# Reshaping a nanobody against a bacterial acylphosphatase

Target acylphosphatase: MTIQNHRLHAFVSGKVQGVFYRASTEEQAKRIGLNGWVRNLTDGRVELVAVGDEDKLKQLLDWCYKGPENASVKDIHAVWDNTSEIYDDFKQRETC

Starting nanobody: EVQLVESGGGLVQPGGSLRLSCAASGFAISDYAMAWFRQAPGKEREFVAESITPRVLVYGASVVGRFTMSRDDSKNTVYLQMNSLRAEDTAVYYCAAAKRSSGGYTFAYWGQGTLVTVSS

Computed backbone of the complex, before any changes:
């Protein structure tokens, strides 16, 4: 059986750096059961890729809209795709 | 009575543009995730775009960069601006609405669709 995973590639703007957004996103993705990565961008946004079941990805996106307590999310722009891409964990990546 | 009514479909040449509208009645779209789906003949329905809130937008990979979704909650209407149209964009386009909730949700309200044909 081959299960095609969904891929969410999202950009989060607002007060989202310096507020534990990346670390909190990593924790949430692992709790939900999603793999991928999250990083800060030099323009002030947070970027993430998550791969997994559609319902789990929607859970993560709902959490991303709220963010951790000290964050203030302004906008999220995302791309939804189907993928055979495989990640074996969810990790923070270096600021780009 | 809840209704979603799409309009703006038609025949257009490859590379052209169309703007679809979806007028909602019987509920306030401000409380809803609004989305566009499409279905080409003989194919499964395909996600096109979603506005979970006015500021949280999600696009399908096949349309990102070419289509732009927007909503005007004061007019209870959503829009889909379609640029750089291709033959594979030919489909009936449907507007859909879902009450937002934690986790997953299902689109409960659907329009009748508007046909977009991209043909030279």
């Amino acid at each position: 059986m081959t299960i095609q995973n969904h891929r969410l590639h999202a950009f989060v703007s607002g007060k989202v750096q310096g507020v534990f957004y990346r670390a909190s996103t990593e924790e949430q993705a692992k709790r939900i059961g999603l793999n991928g990565w999250v990083r800060n961008l030099t323009d002030g946004r947070v970027e993430l890729v998550a791969v997994g079941d559609e319902d789990k990805l929607k859970q993560l996106l709902d959490w991303c809209y709220k963010g951790p307590e000290n964050a203030s999310v302004k906008d999220i722009h995302a791309v939804w795709d189907n993928t055979s891409e495989i990640y074996d964990d969810f990790k923070q990546r270096e600021t780009c | 009575e809840v209704q979603l009514v799409e309009s703006g479909g038609g025949l257009v040449q490859p590379g052209g543009s169309l703007r679809l509208s979806c007028a909602a009645s019987g509920f306030a779209i401000s409380d809803y995730a609004m989305a566009w789906f499409r279905q080409a003949p003989g194919k499964e329905r395909e996600f096109v775009a979603e506005s979970i809130t006015p500021r949280v937008l999600v696009y399908g990979a096949s349309v990102v960069g070419r289509f732009t979704m927007s909503r005007d909650d004061s007019k209870n209407t959503v829009y889909l601006q379609m640029n750089s149209l291709r033959a594979e964009d030919t489909a009936v386009y449907y507007c859909a609405a879902a009450k937002r909730s934690s986790g997953g949700y299902t689109f409960a309200y659907w329009g009748q669709g508007t046909l977009v044909t991209v043909s030279s």

The site spanned a target helix, including Asp55, Lys58, Leu61 and Tyr65, and a strand from Lys74 to Asp81. The nanobody's CDR2 paired with that strand through backbone hydrogen bonds, while CDR3 lay near the helix.

Nothing here was made or measured; all structures and outcomes were computed. Numbering is sequential along each chain, not an antibody scheme. Each step changed the current lead, initially the starting nanobody, and was compared with it.

## Step 1: leucine 57 to asparagine, glycine 103 to tyrosine

Leu57 in CDR2 made backbone hydrogen bonds with target Ile76 and Ala78, and Gly103 in CDR3 grazed target Gln59. The variant was predicted to bind more weakly. Asn57 kept those bonds, while Tyr103 found no steady partner, so its ring apparently added nothing useful.

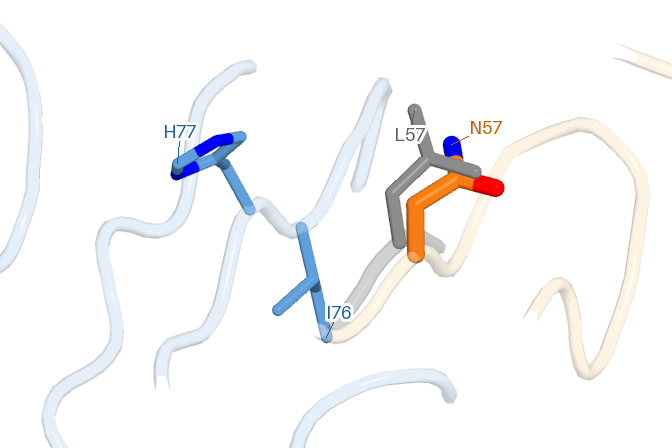
Leucine 57 to asparagine near target Ile76 and His77, with the old side chain gray, the new one orange and target residues blue. In every panel, a dashed line is a polar contact in that particular model; only those that persist from model to model count as bonds in the text.

## Step 2: leucine 57 to isoleucine, serine 102 to glycine

Leu57 paired with the target strand, and Ser102 in CDR3 brushed target Asp62. This design came out far behind in the prediction. Ile57 preserved the pairing and Gly102 grazed target Gln59, leaving the size of the drop unexplained.

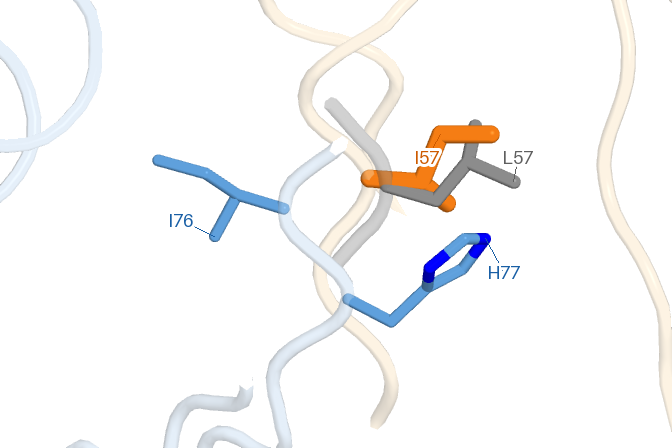
Leucine 57 to isoleucine near target Ile76 and His77.

## Step 3: serine 102 to tyrosine, tyrosine 105 to proline

These CDR3 residues lightly touched target Asp62 and Lys58, respectively. A weaker binder was expected. Tyr102 still only skimmed target Asp62, and Pro105 had no lasting contact. Proline restricts the backbone and may have bent the loop unfavorably.

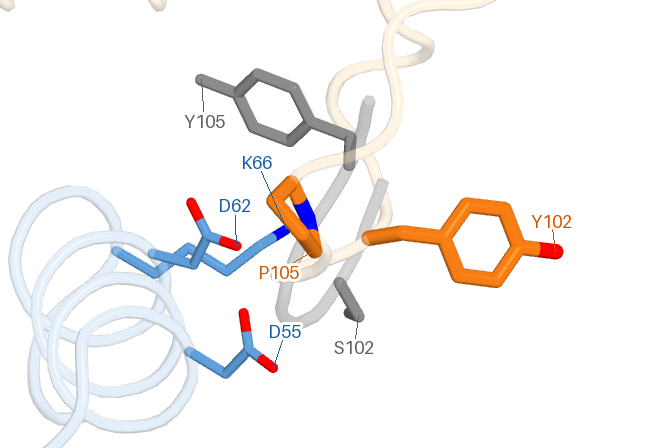
Serine 102 to tyrosine and tyrosine 105 to proline, with target Asp55, Asp62 and Lys66.

## Step 4: threonine 53 to leucine, valine 56 to methionine

In CDR2, Thr53 rested against target Tyr65, and Val56 against target Tyr65 and Ile76. The variant was predicted to bind much more weakly. Leu53 lost contact, although Met56 kept both partners and reached target Val73. Larger side chains may have fitted poorly between helix and strand.

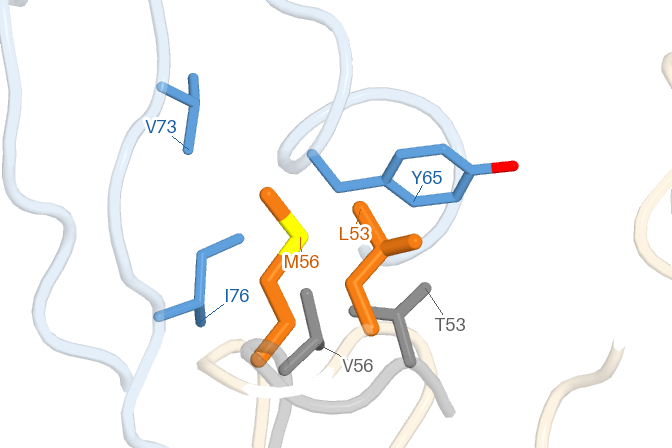
Threonine 53 to leucine and valine 56 to methionine, with target Tyr65, Val73 and Ile76.

## Step 5: valine 58 to alanine, tyrosine 59 to arginine

Val58 in CDR2 lay against target Ala78 and Trp80, and the backbone of Tyr59 hydrogen-bonded to both. The pair fell far behind in the prediction, with no reliable binding pose. Losing hydrophobic bulk or an aromatic ring may have unsettled the strand pairing.

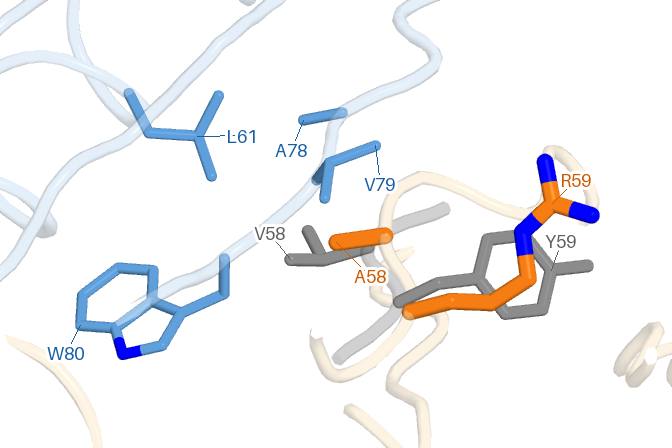
Valine 58 to alanine and tyrosine 59 to arginine, overlaid on the earlier pose with target Leu61, Ala78, Val79 and Trp80.

## Step 6: serine 102 to alanine, glycine 104 to arginine

Ser102 brushed target Asp62, and Gly104 in CDR3 brushed target Asp55. Predicted to bind more tightly, this variant became the current lead. Ala102 remained peripheral, but Arg104 lay against target Asp55 and formed a backbone hydrogen bond to it. A positive side chain plausibly suited this acidic patch, though neither change was tried alone.

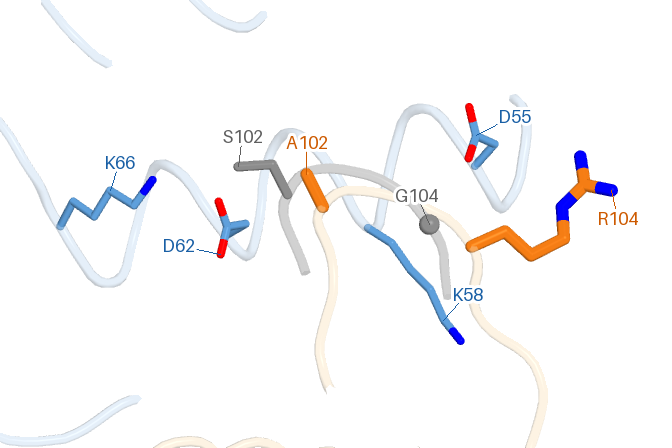
Serine 102 to alanine and glycine 104 to arginine, with target Asp55, Lys58, Asp62 and Lys66.

## Step 7: arginine 55 to asparagine, leucine 57 to serine

Both CDR2 residues paired with the target strand, and Leu57 also leaned on target His77. The result was expected to be a weaker binder. Asn55 added a hydrogen bond to the backbone of target Lys74, but Ser57, perhaps too short, no longer covered the histidine.

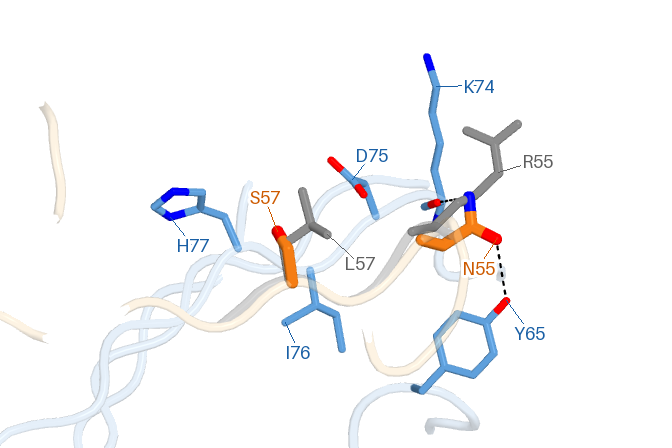
Arginine 55 to asparagine and leucine 57 to serine, with target Tyr65 and Lys74 through His77.

## Step 8: arginine 55 to asparagine, tyrosine 105 to arginine

Arg55 shared a backbone hydrogen bond with target Ile76, and Tyr105 grazed target Lys58. The prediction was about level, so the current lead stayed. Asn55 settled against target Asp75, and Arg105 formed a salt bridge with target Asp62. Possibly offsetting this, Val56 lost target Leu61 and Arg104 lost its bond to target Asp55.

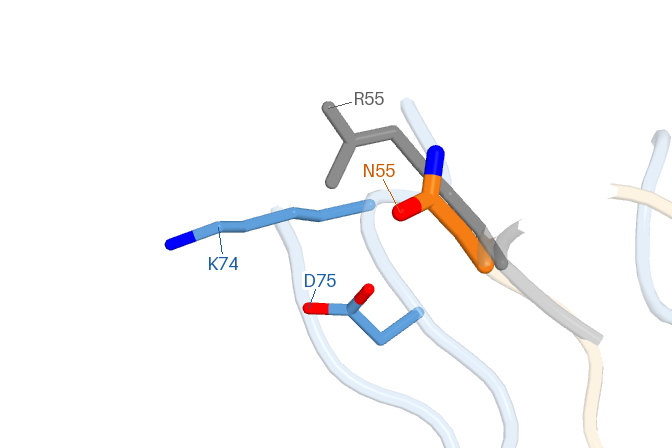
Arginine 55 to asparagine near target Lys74 and Asp75.

## Step 9: arginine 55 to asparagine, serine 101 to alanine

Arg55 held target Ile76 through its backbone, while Ser101 in CDR3 had no steady partner. This combination came out ahead in the prediction and became the current lead. Asn55 kept the backbone bond and both touched and hydrogen-bonded to target Asp75. Its short amide may have fitted the strand well, although Ala101, still out of contact, could have helped indirectly.

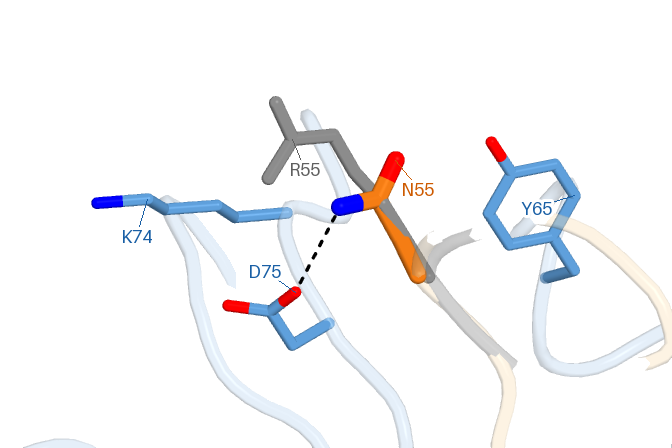
Arginine 55 to asparagine near target Tyr65, Lys74 and Asp75.

## Step 10: asparagine 55 to arginine, glycine 103 to serine

Asn55 hydrogen-bonded to target Asp75, and Gly103 skimmed target Asp55, Lys58 and Gln59. Much weaker binding was predicted. Arg55 lost that hydrogen bond, and Ser103 made no steady contact. The salt bridge from nanobody Glu50 to target Lys58 also vanished, as did Arg104's bond to target Asp55, suggesting that CDR3 had shifted.

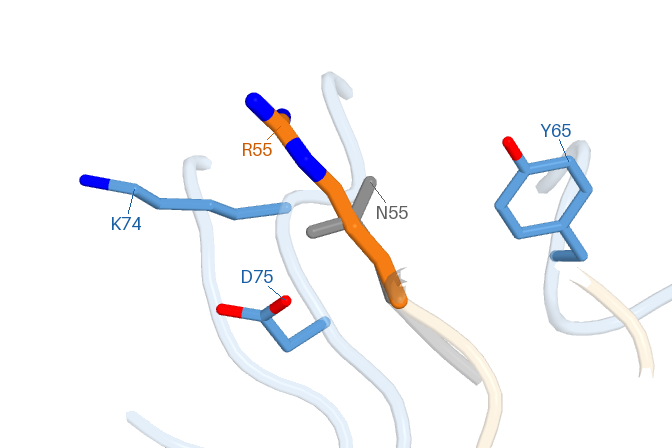
Asparagine 55 to arginine near target Tyr65, Lys74 and Asp75.

## Step 11: leucine 57 to aspartate, tyrosine 59 to arginine

Both residues paired with the target strand, with Leu57 resting on target His77. The variant was expected to be a far weaker binder and had no dependable pose. Aspartate generally favors strands poorly, so it may have undermined the pairing, as may the loss of Tyr59's ring.

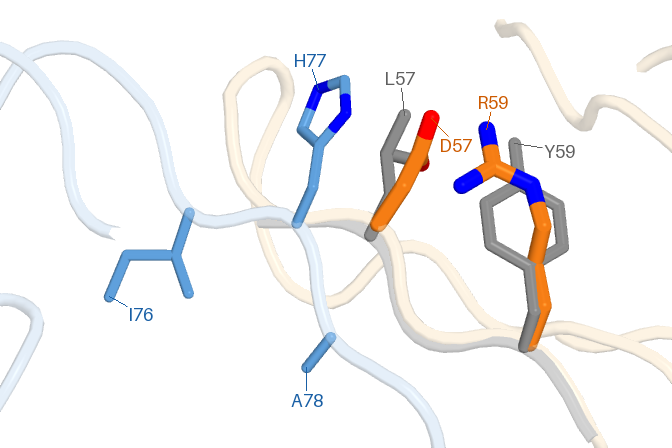
Leucine 57 to aspartate and tyrosine 59 to arginine, overlaid on the earlier pose with target Ile76, His77 and Ala78.

## Step 12: glutamate 50 to glutamine, valine 56 to tryptophan

Glu50 in CDR2 formed a salt bridge with target Lys58, and Val56 nestled against target Tyr65 and Ile76. The prediction put this design far behind, without a trustworthy pose. Glutamine removed the bridging charge, and tryptophan was probably too bulky.

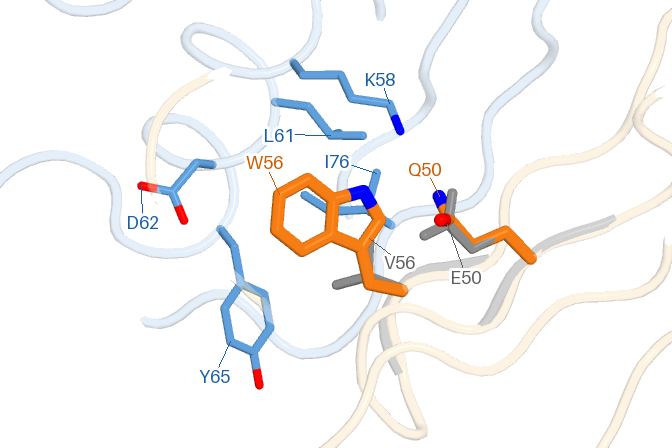
Glutamate 50 to glutamine and valine 56 to tryptophan, overlaid on the earlier pose with target Lys58, Leu61, Asp62, Tyr65 and Ile76.

## Step 13: tyrosine 59 to arginine, glycine 103 to glutamine

Tyr59 bonded to the target strand, and Gly103 lay lightly against the target helix. The variant was predicted to bind far more weakly and could not be placed with confidence. Arg59 had now accompanied that result with three different partner changes, making it a likely cause.

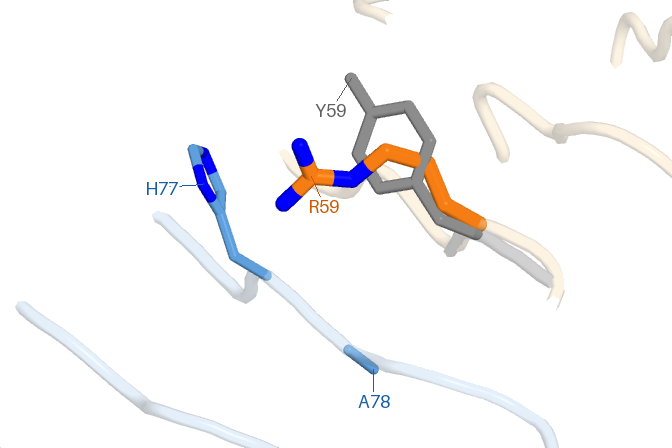
Tyrosine 59 to arginine, overlaid on the earlier pose with target His77 and Ala78.

## Step 14: glutamate 50 to tyrosine, tyrosine 59 to tryptophan

Glu50 bridged to target Lys58, and Tyr59 paired with target Ala78 and Trp80. A much weaker binder was expected. Trp59 kept the pairing and touched target His77, but Tyr50 merely lay against the lysine, and Arg104 lost contacts with target Glu54 and Asp55. The added rings apparently could not replace these polar interactions.

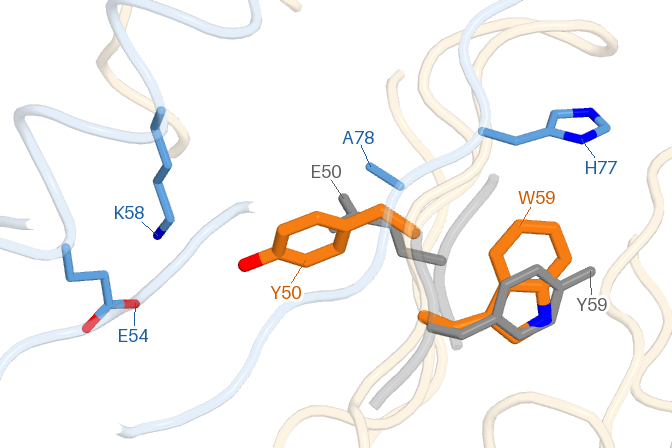
Glutamate 50 to tyrosine and tyrosine 59 to tryptophan, with target Glu54, Lys58, His77 and Ala78.

## Step 15: glycine 103 to alanine, arginine 104 to glutamine

Gly103 skimmed the target helix, while Arg104 formed a salt bridge with target Glu54 and a backbone hydrogen bond to target Asp55. The pair came out far behind in the prediction, and its pose was uncertain. Both the lost charge and the lost flexibility could have mattered.

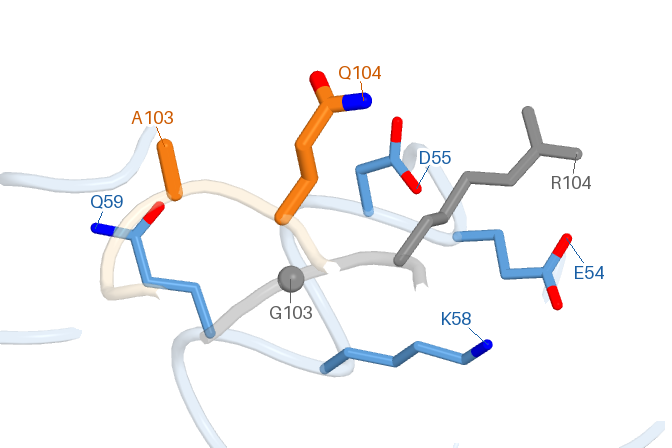
Glycine 103 to alanine and arginine 104 to glutamine, with target Glu54, Asp55, Lys58 and Gln59.

## Step 16: leucine 57 to arginine, tyrosine 59 to histidine

Both residues paired with the target strand, and Leu57 covered target His77. Expected to be a stronger binder, this variant became the current lead. The backbone bonds survived, Arg57 both covered and hydrogen-bonded to target His77, and Asn55 gained contact with target Tyr65. Arginine's long chain probably stood in for leucine while adding a polar tip, and His59 retained a modest ring.

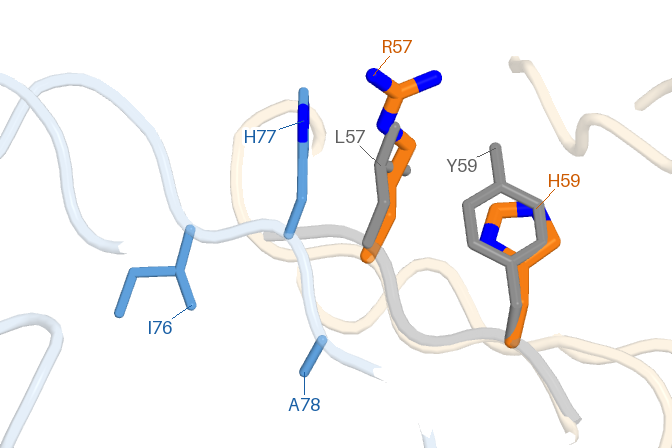
Leucine 57 to arginine and tyrosine 59 to histidine, with target Ile76, His77 and Ala78.

## Step 17: valine 56 to phenylalanine, arginine 104 to asparagine

Val56 sat among target Leu61, Tyr65 and Ile76, and Arg104 lay against target Asp55. Predicted binding was much weaker. Phe56 kept those partners and Asn104 hydrogen-bonded to target Asp55, but nanobody Ile52 and Asn55 lost packing against target Leu61 and Tyr65, respectively. The larger ring may have displaced its neighbors.

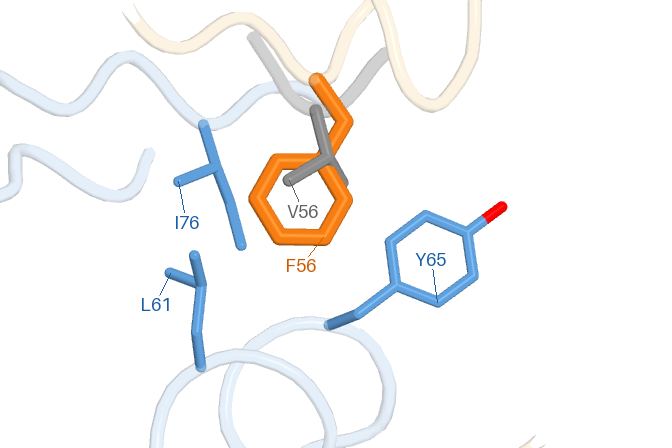
Valine 56 to phenylalanine among target Leu61, Tyr65 and Ile76.

## Step 18: arginine 104 to methionine, tyrosine 105 to phenylalanine

Arg104 rested on target Asp55, and Tyr105 grazed target Lys58. The variant came out behind in the prediction. Met104 moved to target Trp80, and Phe105 met target Glu54, Lys58 and Trp80. This extra packing apparently did not compensate for removing a positive charge from the acidic patch.

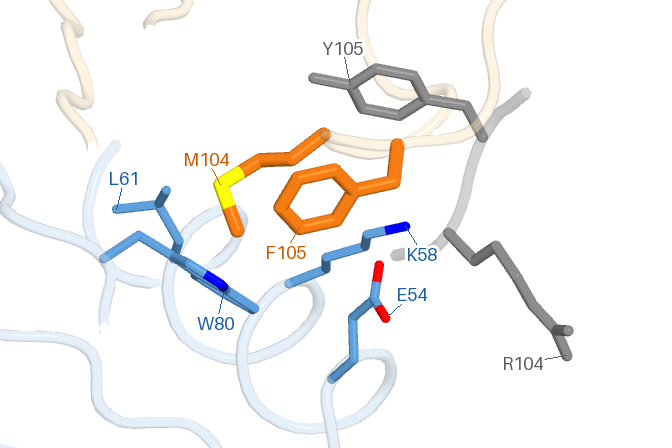
Arginine 104 to methionine and tyrosine 105 to phenylalanine, with the old binder overlaid on the new pose beside target Glu54, Lys58, Leu61 and Trp80.

## The resulting design

The best design came from step 16 and carried Asn55, Arg57, His59, Ala101, Ala102 and Arg104. It was predicted to bind far more tightly than the starting nanobody, with a confidently modelled interface.

Final nanobody: EVQLVESGGGLVQPGGSLRLSCAASGFAISDYAMAWFRQAPGKEREFVAESITPNVRVHGASVVGRFTMSRDDSKNTVYLQMNSLRAEDTAVYYCAAAKRAAGRYTFAYWGQGTLVTVSS

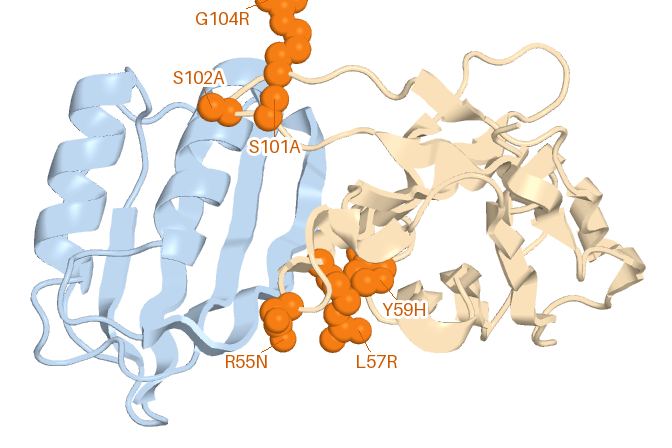
The final complex, with the target pale blue, the nanobody pale orange and side chains differing from the start as orange spheres.

## What this target wants

The predictions favored a CDR2 backbone paired with target Ile76, Ala78 and Trp80, extended by framework Ala61 and Val64. Along it, they favored a short amide at 55 for target Tyr65 and Asp75, a long hydrogen-bond donor at 57 for target His77, and histidine or tyrosine at 59. Compact hydrophobic residues, Ile52, Val56 and Val58, supplied the packing. Facing the target helix, the preferred nanobody residues were acidic Glu50, flexible Gly103 and basic Arg104.

The predictions disfavored larger residues at 56, short polar ones at 57, arginine at 59, any side chain tried at 103, and loss of charge at 50 or 104. Because changes came in pairs, each of these preferences remains an inference.